Nanobody replacements against a phage gp6-like head-tail connector protein

The target is the phage gp6-like head-tail connector protein from Candidatus Falkowbacteria bacterium.

Target sequence: MGTYISQSDVENVFGEDNVLVWSDLDASDSVDATRIATGIATAEEDVENRFRDGDYAIPFSSALSTIKDWCAKLAGLWLYECRPKRDSDTDDEYYAKMREQVDVDIDAYTSGQRRLNLTRADSGSPRAPVVV

Starting nanobody, numbered sequentially along the chain: QVQLQESGGGLVQAGGSLRLSCAASGSISSLIYMGWYRQAPGKQRELVAAIFSNGKEVYANSVKGRFTISRDNAANTVYLQMNSLKPEDTAVYYCNVYRRGGGRRRKQYWGQGTQVTVSS

A model of the two together, with the target as the first chain:
Amino acid sequence: MGTYISQSDVENVFGEDNVLVWSDLDASDSVDATRIATGIATAEEDVENRFRDGDYAIPFSSALSTIKDWCAKLAGLWLYECRPKRDSDTDDEYYAKMREQVDVDIDAYTSGQRRLNLTRADSGSPRAPVVV
Amino acid sequence: QVQLQESGGGLVQAGGSLRLSCAASGSISSLIYMGWYRQAPGKQRELVAAIFSNGKEVYANSVKGRFTISRDNAANTVYLQMNSLKPEDTAVYYCNVYRRGGGRRRKQYWGQGTQVTVSS
């Protein structure tokens, strides 16, 4: 499915009903696995692009829970953004805030304020320093 | 701002081939993917194929093995080679770009569409 996450990772964040509704362009009352796979690929490339040519090997050397959380959130947000037009009780402001929070969190790692415990791009990297 | 221009659509008999192209101009830095969607009468717009900035390709199950997406990085152009066309492939095909915008926003851009008609 994805490199770091699967459909169930997205469903754990947003619920199975939301993933079904947001992916189901034909009103078939079933998930569209191709659209979910596209959302996952979009999220994973979005994250990897931000780290590419930086301190970490890409692909990431492991699917840390932090990376999975970012990818799952961004994948579901892509599905929401691209969902079919329907009567909706959805909260556009809530999901816009979620996207901003994910991006701010990623920025802390790309800026070096925080570090991931992963293989560095130039191999043999030490463990992340302890910030006191 | 990204501006997209599709070309290559037309009328073709079943079993035939077409090649769609889409040239992107404007601000395409931070590209995540380029791709193709289609919309048949009475149906919603559906993904056909996408090519990601890392070269990964995604295809709808209905077109796997018949359609091939490719990208010319120097020309910022995406192609869709459509072989073994069937009447059910009849639709308006839309070029699509998804990128990170300035700051933390995501931007999605659409072409105006090109008609593909497959006669039996």

Every structure and binding effect described here is computed rather than measured.

1. When N54K+R100K is introduced into the starting nanobody, predicted binding declines sharply. Beforehand, binder N54 in CDR2 hydrogen-bonds to target E45, and binder R100 in CDR3 lies against target R50 despite their shared positive charge. The candidate cannot be placed reliably on the target, so contacts cannot tell us which lysine does the damage. The starting design remains the running best.

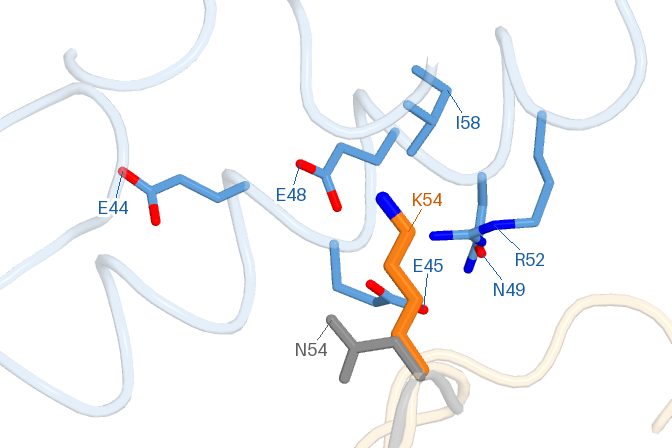
N54K overlaid on the earlier pose near target E45, N49 and R52, with the old side chain gray, the new one orange and target residues blue. Throughout, dashed lines are the polar contacts of just the one model drawn; the text goes by what most predictions agree on, which may be fewer bonds.

2. If we introduce L31R, we see looser predicted binding. Binder L31 in CDR1 makes a backbone hydrogen bond to target N49, which the arginine only grazes. Farther away, salt bridges from binder R104 to target D107 and from binder R106 to target D46 disappear. A new one between binder K107 and target E81 apparently fails to compensate.

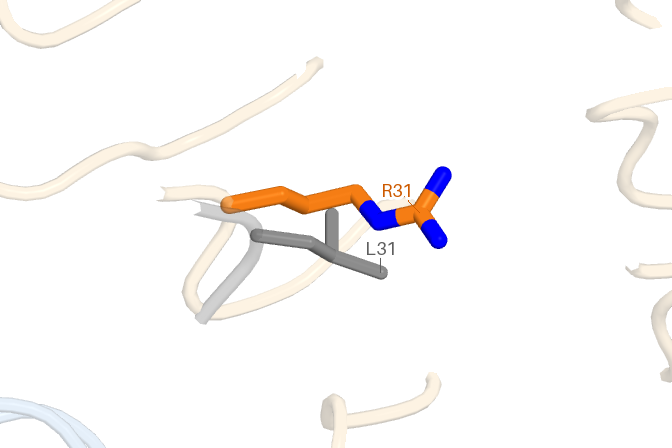
The L31R replacement in close-up.

3. Predicted consequence of N54R+R104Y: greatly strengthened binding. Binder R54 keeps a backbone hydrogen bond to target E45, gives up the side-chain one and reaches target R52. Binder Y104 trades a salt bridge with target D107 for a hydrogen bond, and extends its packing from target D103 and V104 to E100. An aromatic ring plausibly covers this helix surface better, though neither replacement is tested alone. Both are carried forward.

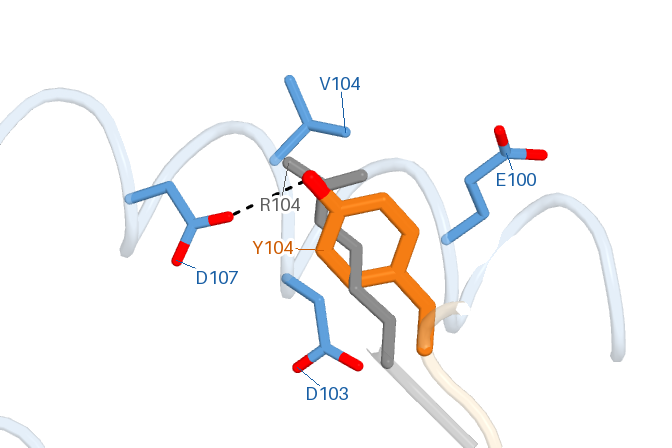
R104Y beside target E100, D103, V104 and D107.

4. When Y33H+Y104R goes into the running best, computed binding falls steeply. At binder position 33, the shorter histidine hydrogen-bonds to target T42 but loses the tyrosine's bond to target W78. The arginine restored at 104 finds no stable partner, leaving the tyrosine's helix patch uncovered. Either loss could account for the drop.

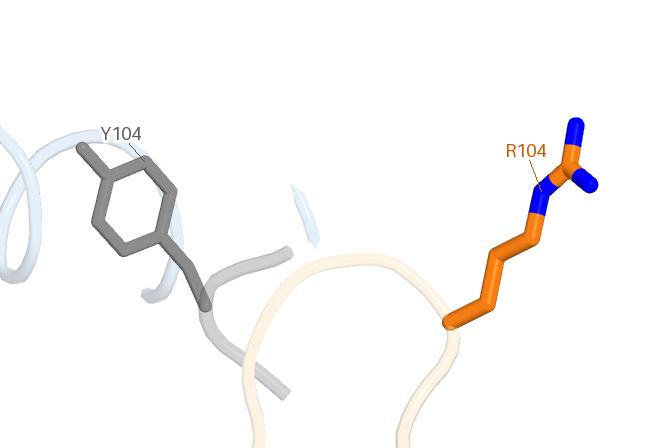
Y104R, with the earlier binder overlaid on the new pose.

5. If we introduce R106P, the prediction is looser binding. Binder R106 forms salt bridges with target D46 and D103, whereas proline retains only the contact with target R99. Binder R100 picks up a bridge to D103, seemingly too little in return. Linking two acidic residues appears worth the cost of sitting near target R50 and R99.

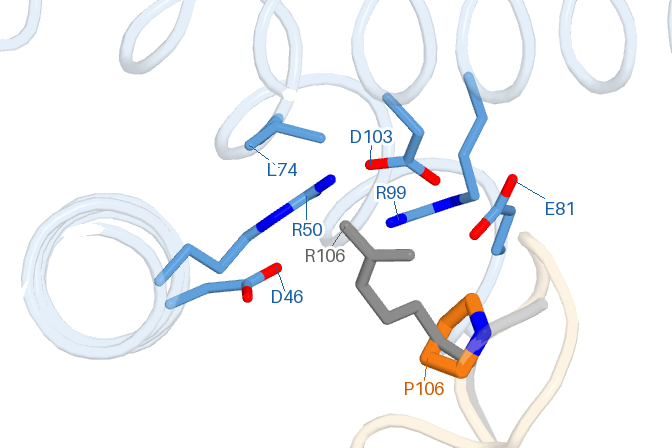
R106P among target D46, R50, R99 and D103.

6. Consequence of V58I: strengthened binding in the model. Binder V58 in CDR2 only brushes target T38 and A41, while isoleucine, one carbon larger, settles against T38. Better nonpolar packing is the likely benefit, and it comes despite the loss of the backbone hydrogen bond between binder L31 and target N49. V58I joins the running best.

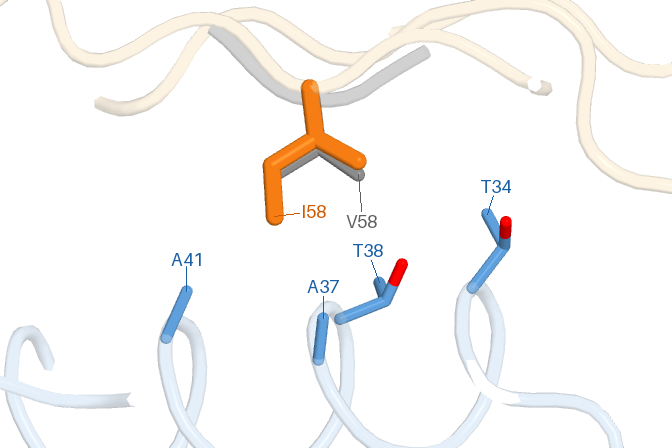
V58I next to target T34, A37, T38 and A41.

7. When R54Y+Y59R is introduced, expected binding declines greatly. In the running best, binder R54 has a salt bridge to target E48 and a backbone hydrogen bond to target E45. Tyrosine makes neither, resting on target N49 and R52. Binder position 59 loses its faint contact with target T34. The whole nanobody also shifts, pulling its I32 off target T42 and E45, and the blame cannot be divided between the replacements.

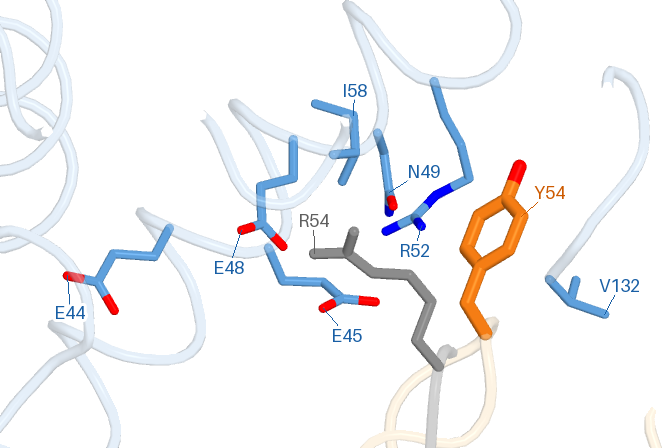
R54Y near target E45, E48, N49 and R52.

8. If we introduce R100W+Y104R, we get much looser modelled binding. Binder W100 touches target D46 but cannot form the salt bridge that R100 has with it in the running best. Binder R104 pairs with target D107, yet lacks the tyrosine's packing against target E100 and V104. Binder I32 also leaves target E45 and D46, so the harm may extend beyond CDR3.

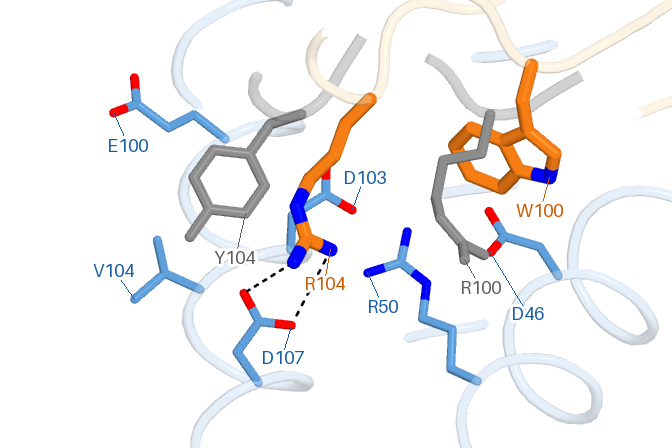
R100W and Y104R with target D46, R50, E100, D103, V104 and D107.

9. Computed consequence of Y59W: severely weakened binding. Binder Y59 hardly reaches target T34, and tryptophan has no lasting contact, so local interactions explain little. Elsewhere, binder I32 separates from target E45 and D46, and binder L47 from target T38. The larger ring may indirectly disturb how the nanobody sits.

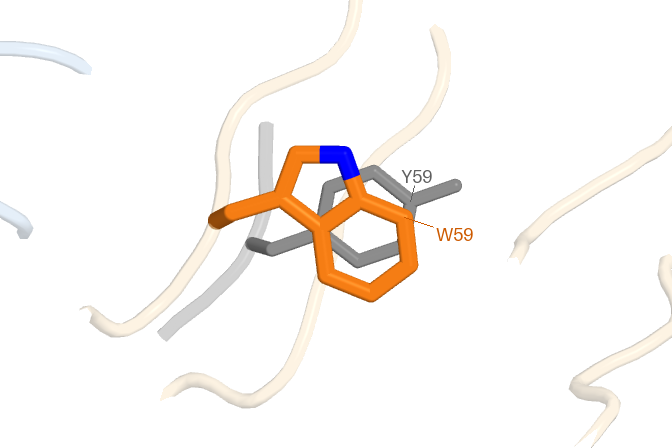
The Y59W replacement in close-up.

10. When I58T+Y98R enters the running best, predicted binding drops sharply. Binder I58 rests on target T38, and binder Y98 on target T42, W78 and C82. Swapping them for a small polar residue and a charged one plausibly spoils this packing, but the candidate yields no trustworthy pose with which to check.

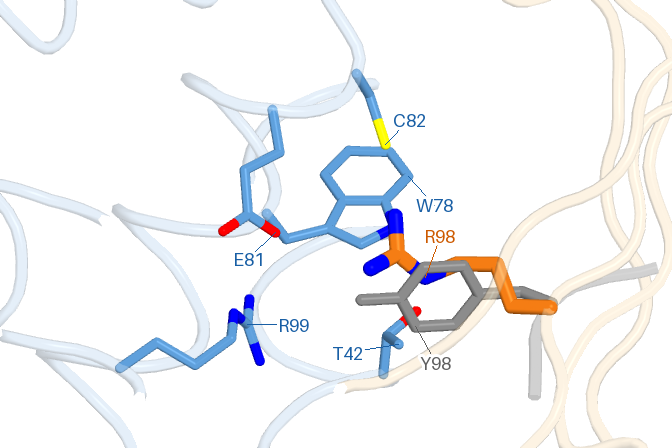
Y98R near target T42, W78, E81 and C82.

11. If we introduce S53I, we should expect far looser binding. Binder S53 hydrogen-bonds to target E45 and N49; isoleucine loses these bonds and merely skims N49. Neighbouring binder R54 also loses its backbone bond to E45. A bulky side chain without a hydroxyl seems a poor fit for this polar spot.

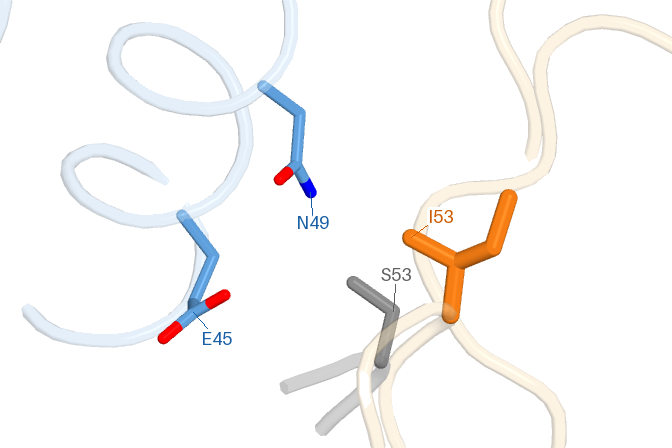
S53I beside target E45 and N49.

12. Predicted consequence of S30N: strengthened binding. Neither residue at this CDR1 position holds a stable contact with the target. Binder L31 regains its backbone hydrogen bond to target N49, while binder Q108 leaves target C82. An effect on loop shape is possible, but the contacts offer no firm explanation. S30N is carried forward.

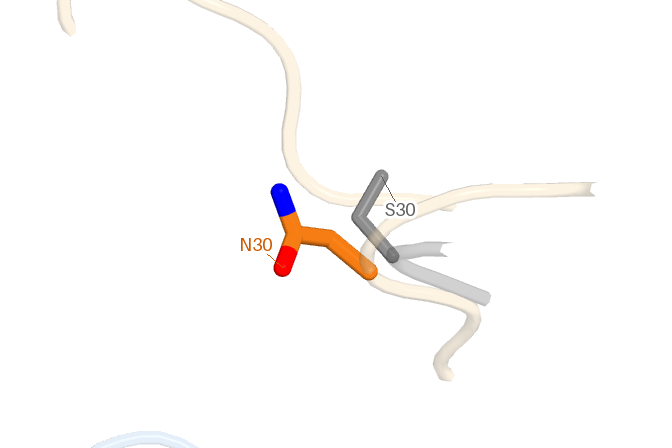
The S30N replacement in close-up.

13. When R100T is introduced into the running best, modelled binding declines. Threonine removes a positive charge beside target R50, but also the packing against it, and scarcely reaches target D46. Binder L31 and S53 lose their hydrogen bonds to target N49 as well. The arginine's reach apparently matters more than the repulsion.

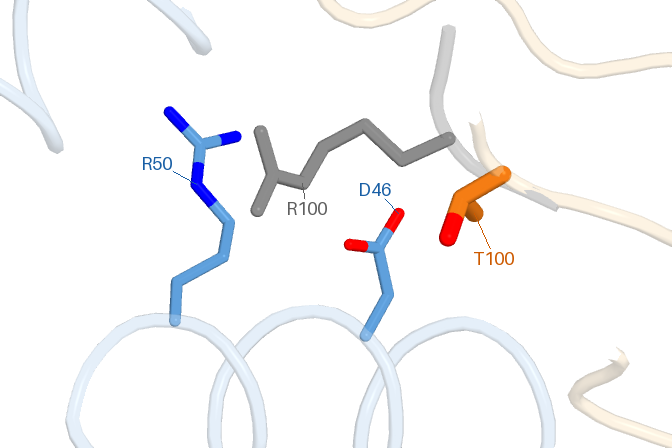
R100T near target D46 and R50.

14. If we introduce F52H, computed binding is much looser. Binder F52 lies across target A41, T42 and E45, and with histidine no dependable pose emerges. The smaller, more polar ring probably covers this helix face less well.

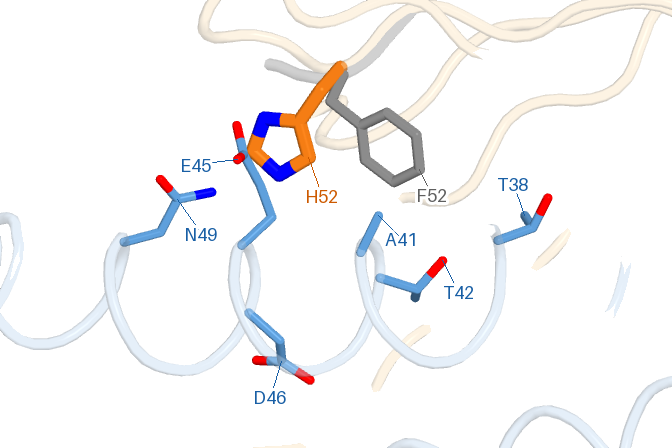
F52H overlaid on the earlier pose, near target A41, T42 and E45.

15. Expected consequence of Y98F: essentially preserved binding. Binder F98 loses the hydrogen bond to target E81, keeps the packing against target T42 and W78, and adds target C82. This suggests that the ring matters more than its hydroxyl. With no clear gain, the running best keeps Y98.

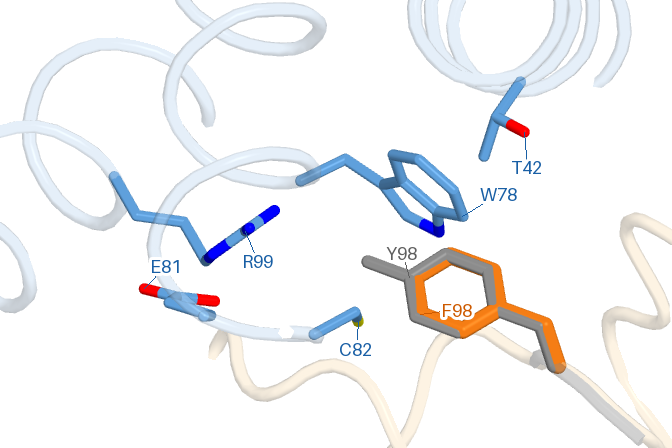
Y98F beside target T42, W78, E81 and C82.

The overall best is candidate 12, which carries S30N+N54R+V58I+R104Y and is predicted to bind far better than the start, with a confidently modelled interface.

Final sequence: QVQLQESGGGLVQAGGSLRLSCAASGSISNLIYMGWYRQAPGKQRELVAAIFSRGKEIYANSVKGRFTISRDNAANTVYLQMNSLKPEDTAVYYCNVYRRGGGYRRKQYWGQGTQVTVSS

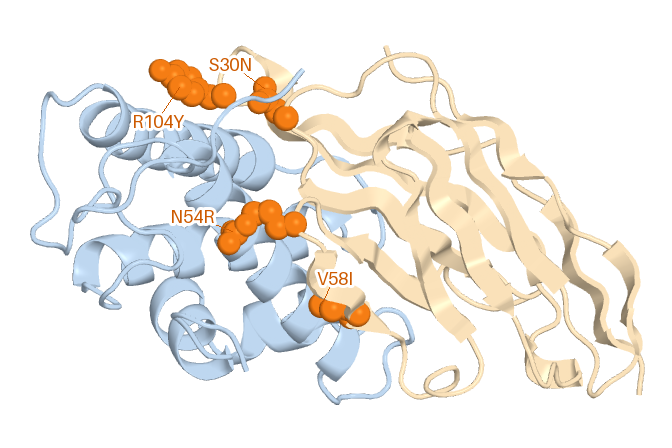
The final complex, with the target pale blue, the binder pale orange and the side chains at S30N, N54R, V58I and R104Y as orange spheres.

What does this target want from a binder? The predictions favor nonpolar cover along the target helix from T38 to D46, supplied by binder I32, L47, F52 and I58. They also favor aromatic rings against target T42 and W78: tyrosine at binder position 33, and tyrosine or phenylalanine at 98. Target E45 and N49 suit a small hydrogen-bonding residue, binder S53, while the area around target D46, R50 and D103 suits long arginines at binder positions 100 and 106. Binder R54, near target E45 and E48, and binder Y104, along target E100 to D107, are favored as a pair. Binder N30 seems to help indirectly.

On the binder, the predictions argue against arginine at 31, histidine at 52, a bulky nonpolar residue at 53, tryptophan at 59 and proline at 106. They also warn against shortening R100 merely because a like charge sits nearby.